The binder covered a patch of an M67 family metallopeptidase from a Deltaproteobacteria bacterium: a helix bearing leucines and charged side chains, flanked by loops rich in aromatic residues. That binder was a nanobody of 121 residues, numbered here sequentially along the chain rather than by an antibody scheme.

Target sequence: MALDGGAVEAVRLERGALDAILAHARATHPEECCGAVVAAAGRDVVHRFTNIQGRLHAADAQAYPRDARTAYTPEPKELLAVLRAAEQPGARLAVFYHSHPRGGAYFSGEDRARALFDDEPAYPDVTYVVVSDVRTPGEARAFRWDDSARDFVEVALEIVP

Starting nanobody: EVQLVESGGGTVQPGGSLRLSCEVSGTRFIITIMGWDRQAPGKQRELVATISSTGRTYYADSVKGRFAISRDKDKNTVYLEMNNLKPEDTAVYYCDVFLQGRPGSFGRLSWGQGTQVTVSS

Every structure and binding change we will discuss was computed, and none was observed in an experiment.

At the start, the nanobody's third binding loop, CDR3, made most of the contacts. Its Phe98 and Leu109 lay on the target's helix leucines, and its Phe106 sat among the target's aromatics. The binder's Asp37 and Asp96 formed salt bridges with the target's Arg84. A script then made swaps in the nanobody, always starting from the best design so far, the current lead.

## Variant 1: positions 29 and 99

With valine in place of Phe29 and methionine in place of Leu99, binding was expected to increase over the starting design. Both new residues still rested on the target's Phe117, although position 29, in CDR1, lost touch with its Asp118. The binder's Phe106 also gained the target's Tyr123. A large ring at 29 was apparently unnecessary, and both swaps were carried forward.

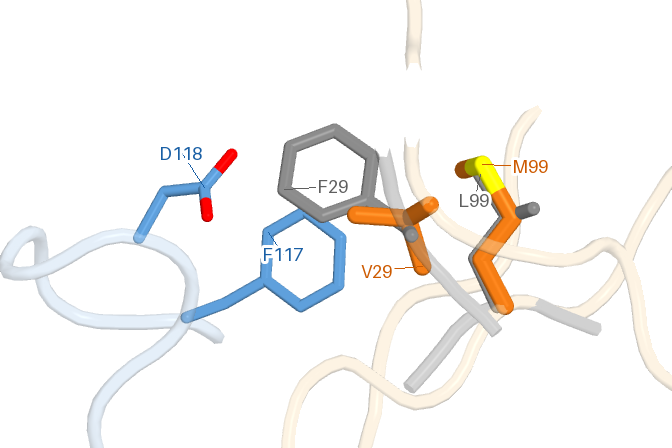
Valine in place of Phe29 and methionine in place of Leu99, near the target's Phe117 and Asp118, with old side chains gray, new ones orange and target residues blue. Throughout, dashed lines are the polar contacts of just the one model drawn; only those that persist from model to model count as bonds in the text.

## Variant 2: positions 56 and 107

Following the swaps to glutamate in place of Arg56 and proline in place of Gly107, the binder was predicted to hold more tightly. In CDR2, arginine had put a positive charge near the target's Lys77, whereas glutamate formed a salt bridge with it. Proline kept the backbone hydrogen bond to the target's Tyr123 and added contact with its Leu79. Either change could have helped, and the pair entered the current lead.

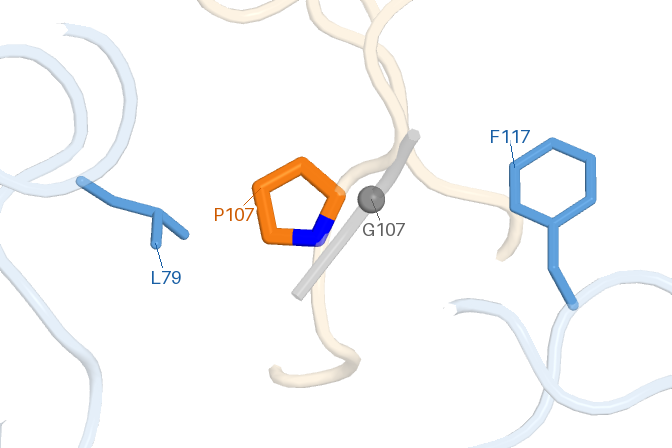
Proline in place of Gly107, with the target's Leu79 and Phe117.

## Variant 3: positions 99 and 102

Against the current lead, leucine in place of Met99 with tryptophan in place of Arg102 lost on predicted affinity. The old residues had only grazed the target's Phe117 and Ala113, and the new ones settled against them. But the binder's Ile33 let go of the target's Lys77 and Leu80, so the local gains may have cost contact with the helix.

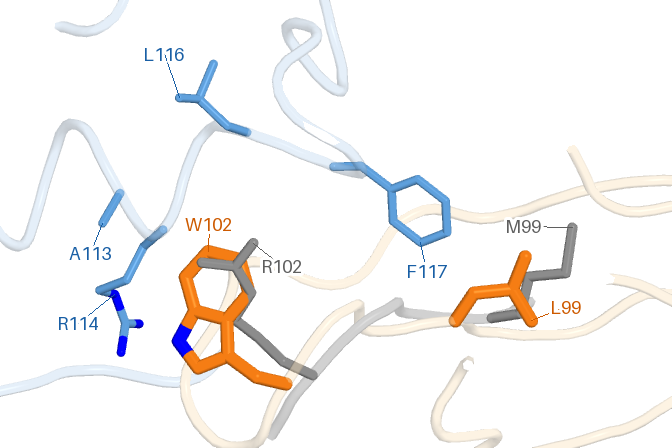
Tryptophan in place of Arg102 and leucine in place of Met99, with the target's Ala113, Arg114, Leu116 and Phe117.

## Variant 4: positions 105 and 108

Once leucine stood in place of both Ser105 and Arg108, expected binding fell sharply. Serine had touched the target's Arg114, and arginine had lain against its Phe117, a pairing that suits a flat, charged group and an aromatic ring. No reliable bound structure emerged, so the cause remained uncertain.

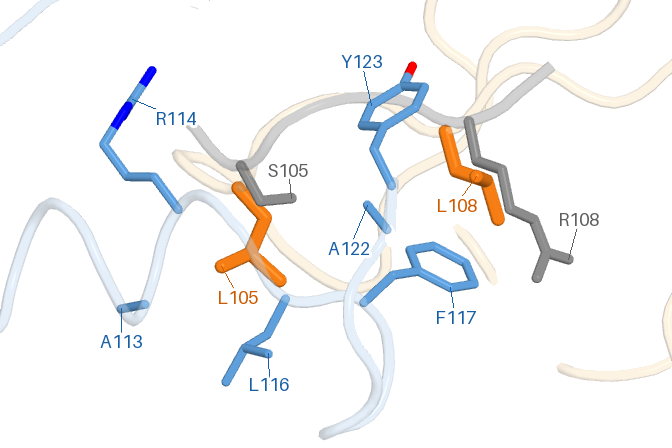
Leucine in place of Arg108 and Ser105, with the target's Arg114, Phe117 and their neighbors.

## Variant 5: positions 103, 104, 107 and 109

Next came isoleucine in place of Pro103, proline in place of Gly104, asparagine in place of Pro107 and glutamine in place of Leu109, and the binder was predicted to hold far less tightly. It could not be placed with confidence. Moving prolines may have reshaped the loop, where Gly104's backbone had bonded to the target's Arg114, and polar glutamine seemed a poor partner for the target's Leu80.

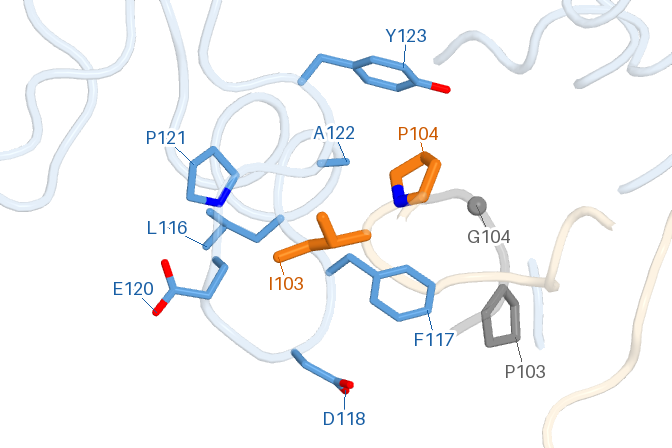
Proline in place of Gly104 and isoleucine in place of Pro103, laid onto the earlier design's pose, with the target's Leu116, Phe117, Asp118 and Tyr123.

## Variant 6: positions 100, 105, 106 and 107

Tyrosine in place of Gln100, glutamate in place of Ser105, isoleucine in place of Phe106 and valine in place of Pro107 together lost heavily on predicted affinity. Phe106 had nestled among the target's Tyr72, Phe96, Arg114, Tyr123 and Tyr128. With three consecutive loop residues changed and no dependable structure, no single swap could be blamed.

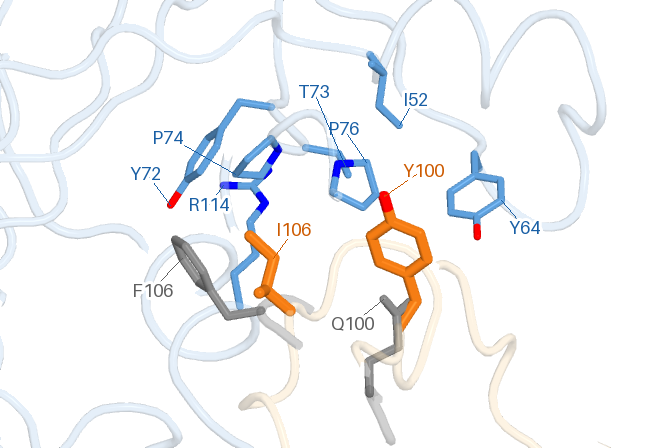
Isoleucine in place of Phe106 and tyrosine in place of Gln100, with the target's Tyr64, Tyr72, Pro74 and Arg114.

## Variant 7: positions 33 and 99

With leucine in place of Ile33 and tryptophan in place of Met99, binding was expected to decrease. Leucine kept the target's Pro76 and Leu80 but lost its Lys77, as did the binder's Glu56. Tryptophan leaned on the target's Phe117 while the binder's Arg108 left it, perhaps merely trading one partner for another.

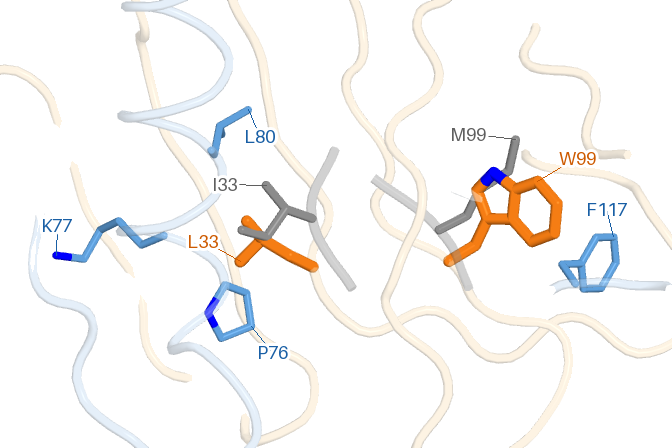
Leucine in place of Ile33 and tryptophan in place of Met99, with the target's Pro76, Lys77, Leu80 and Phe117.

## Variant 8: positions 98, 100, 105 and 109

After isoleucine went in place of Phe98, and tyrosine in place of Gln100, Ser105 and Leu109, the binder was predicted to hold much less tightly. Phenylalanine had spanned the target's Pro76, Leu79, Leu80 and Leu83, while isoleucine reached only Leu79 and Leu80. The tyrosines at 105 and 109 added contacts, but these perhaps could not replace a broad ring on the helix.

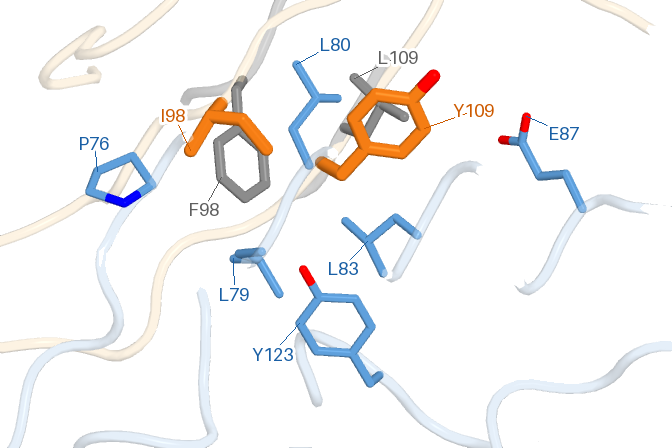
Isoleucine in place of Phe98 and tyrosine in place of Leu109, with the target's Pro76, Leu79, Leu80, Leu83, Glu87 and Tyr123.

## Variant 9: positions 100, 101, 103 and 106

Against the current lead, leucine in place of Gln100, histidine in place of Gly101 and tyrosine in place of both Pro103 and Phe106 lost badly on computed affinity. The complex was too uncertain to read. Added bulk may have crowded the loop, where Pro103 had met the target's Ala63 and Tyr64, or a hydroxyl at 106 may have fitted poorly among the target's rings.

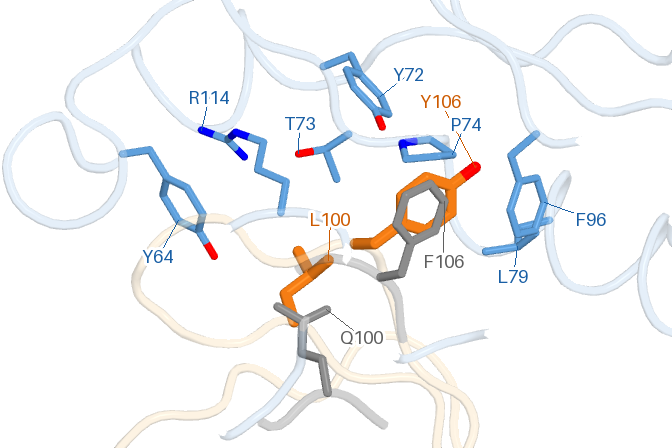
Tyrosine in place of Phe106 and leucine in place of Gln100, with the target's Tyr64, Tyr72, Phe96 and Arg114.

## Variant 10: positions 96, 103, 104 and 106

With asparagine in place of Asp96, serine in place of Pro103, aspartate in place of Gly104 and isoleucine in place of Phe106, binding was expected to stay about level. The salt bridge from 96 to the target's Arg84 became a hydrogen bond, and aspartate at 104 sat near the target's like-charged Glu110. Isoleucine lost all the aromatic partners, yet 104 and 106 kept their backbone bonds to the target's Arg114. Those bonds may have mattered more than the ring. The current lead stayed unchanged.

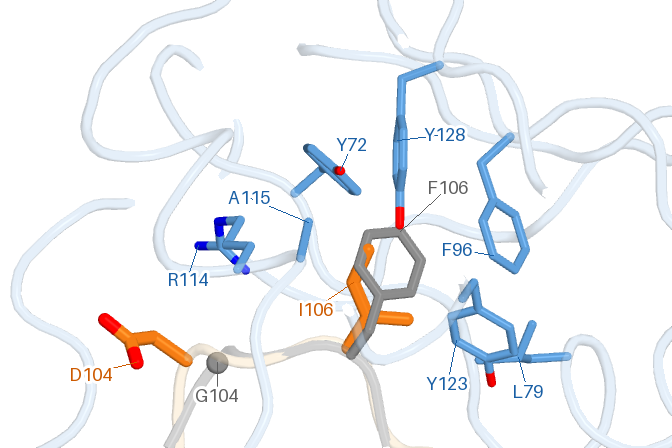
Isoleucine in place of Phe106 and aspartate in place of Gly104, with the target's Tyr72, Phe96, Arg114, Tyr123 and Tyr128.

## Variant 11: positions 103 and 109

Given tyrosine in place of Pro103 and tryptophan in place of Leu109, the binder was predicted to hold far less tightly. Tryptophan reached the target's Leu83 as well as Leu80, but tyrosine lost the target's Tyr64 and only brushed its Ala63. The binder's Glu56 also lost its salt bridge, suggesting that the larger rings disturbed the wider fit.

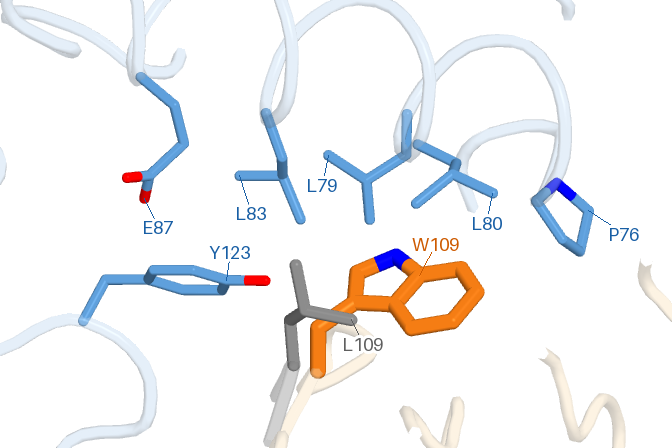
Tryptophan in place of Leu109, with the target's Leu79, Leu80, Leu83 and Tyr123.

## Variant 12: positions 100 and 105

Against the current lead, lysine in place of Gln100 with valine in place of Ser105 won on predicted affinity. Lysine, like glutamine, hardly met the target. Position 105 moved from the target's Arg114 to its Phe117, a plausible partner for a small nonpolar side chain, and the binder's Val29 also settled on that ring. The binder's Ile33 lost its helix contacts, so the contacts explained the gain only partly. Both swaps were kept.

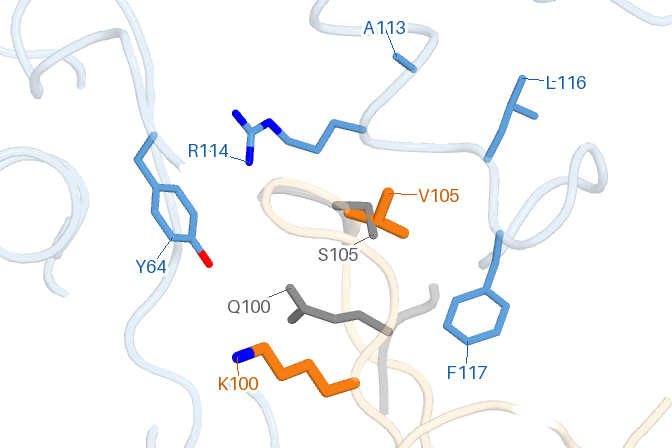
Valine in place of Ser105 and lysine in place of Gln100, with the target's Tyr64, Arg114 and Phe117.

## Variant 13: positions 29, 96, 106 and 107

With serine in place of Val29, tyrosine in place of Asp96, leucine in place of Phe106 and tyrosine in place of Pro107, binding was expected to increase. Serine still touched the target's Phe117. Tyrosine at 96 lay against the target's Arg84, while the binder's Asp37 took over the salt bridge, giving that arginine both a ring and a countercharge.

Leucine gave up the target's Tyr72 and Tyr128 but kept its Pro74, Phe96, Arg114 and Tyr123. Position 107 shifted from the target's Leu79 to its Pro76, and the backbone bonds at 106 and 107 survived. All four swaps joined the current lead, with the credit undivided.

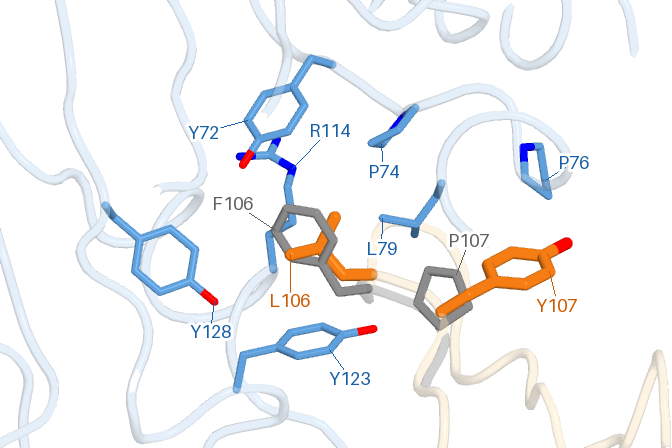
Leucine in place of Phe106 and tyrosine in place of Pro107, with the target's Pro74, Pro76, Arg114 and Tyr123.

## Variant 14: positions 98, 103, 105 and 108

Following isoleucine in place of Phe98, tyrosine in place of Pro103, aspartate in place of Val105 and leucine in place of Arg108, the binder was predicted to hold far less tightly. No trustworthy structure resulted. Three of these swaps had already accompanied large losses, and the fourth put a negative charge where valine had met the target's Phe117.

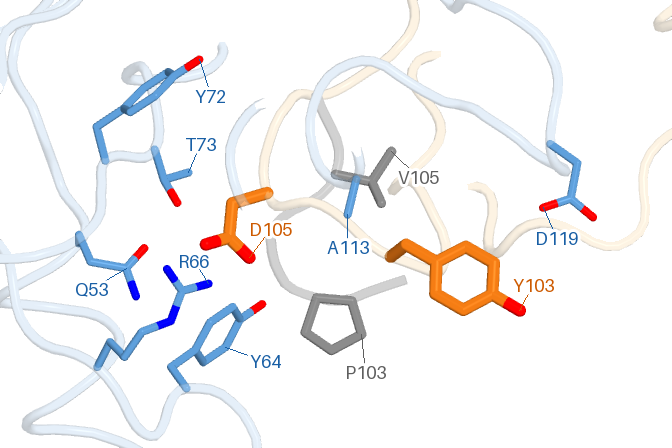
Aspartate in place of Val105 and tyrosine in place of Pro103, with the target's Tyr64, Arg66, Ala113 and Asp119.

## Variant 15: positions 99 and 101

Tryptophan in place of Met99 with serine in place of Gly101 lost by a wide margin on predicted affinity. Both made fuller contact with the target's Phe117, but the binder's Ser29 left that ring, and its framework residues Arg45 and Trp111 lost packing against the target's Glu87 and Arg84. Crowding around Phe117 may have shifted the whole nanobody.

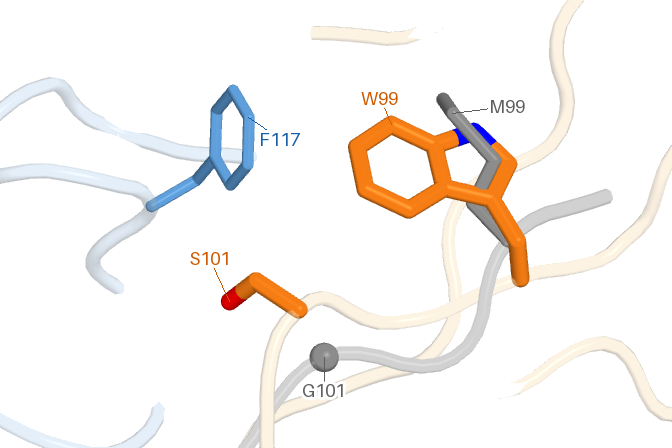
Tryptophan in place of Met99 and serine in place of Gly101, with the target's Phe117.

## Variant 16: positions 96 and 98

With aspartate in place of Tyr96 and leucine in place of Phe98, expected binding dropped steeply, and the binder's position became uncertain. Both rings had rested on the target's helix. Earlier leads had carried aspartate at 96, so suspicion fell on losing Phe98, though this was not tested alone.

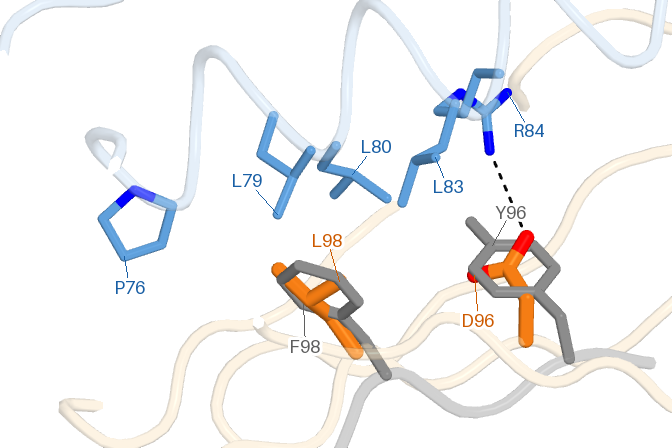
Leucine in place of Phe98 and aspartate in place of Tyr96, with the target's Pro76, Leu79, Leu80, Leu83 and Arg84.

## Variant 17: positions 29, 99, 101 and 107

After asparagine went in place of Ser29, tryptophan in place of Met99, leucine in place of Gly101 and phenylalanine in place of Tyr107, the binder was predicted to hold much less tightly. Phenylalanine preserved tyrosine's contacts. Tryptophan and leucine pressed on the target's Phe117, asparagine found no stable partner, and the same framework contacts vanished as in variant 15, again suggesting crowding.

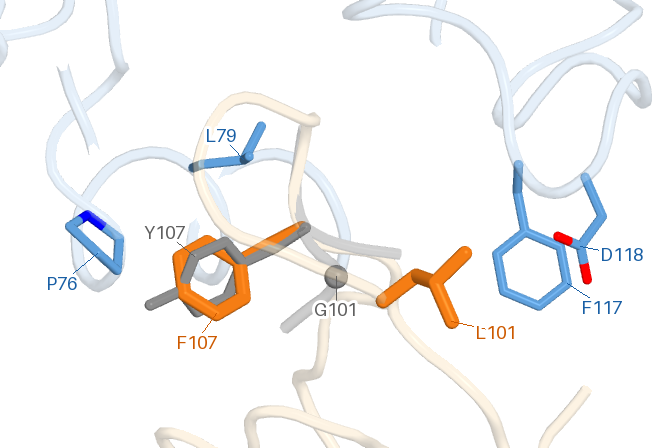
Phenylalanine in place of Tyr107 and leucine in place of Gly101, with the target's Pro76, Leu79, Phe117 and Asp118.

## What this surface asked for

The best design was variant 13, with a confidently modelled interface and far stronger predicted binding than the start. It carried the new residues Ser29, Glu56, Tyr96, Met99, Lys100, Val105, Leu106 and Tyr107.

Final nanobody: EVQLVESGGGTVQPGGSLRLSCEVSGTRSIITIMGWDRQAPGKQRELVATISSTGETYYADSVKGRFAISRDKDKNTVYLEMNNLKPEDTAVYYCYVFMKGRPGVLYRLSWGQGTQVTVSS

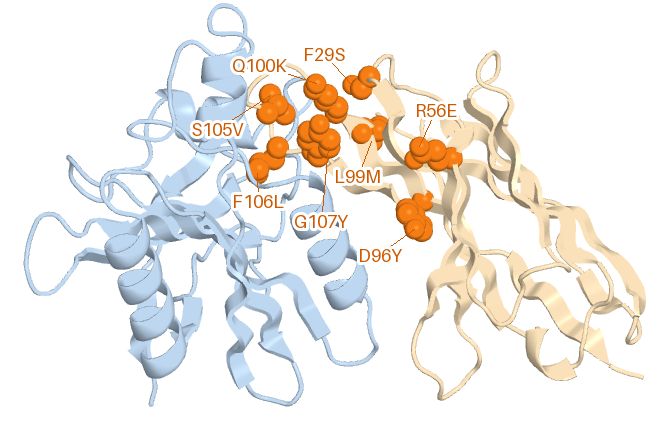
The final complex, with the target pale blue, the binder pale orange and side chains that differ from the start as orange spheres.

Because swaps always came in groups, the lessons were inferences. On the target's helix, the predictions favored the binder's Phe98 and Leu109 over the leucines, and Tyr96 with acidic Asp37 at Arg84. They favored an acid at 56 near the target's Lys77, although that salt bridge was absent from the final interface.

In the target's loops, they favored a nonpolar residue at binder position 106, not necessarily aromatic, and backbone bonds from 106 and 107 to the target's Arg114 and Tyr123. Around the target's Phe117, they favored the binder's Arg108, small side chains at 29 and 105, flexible Met99 and Gly101. What they disfavored was replacing Phe98, Arg108 or Leu109, or adding bulk at 99, 101 or 103, even when that bulk made new contacts.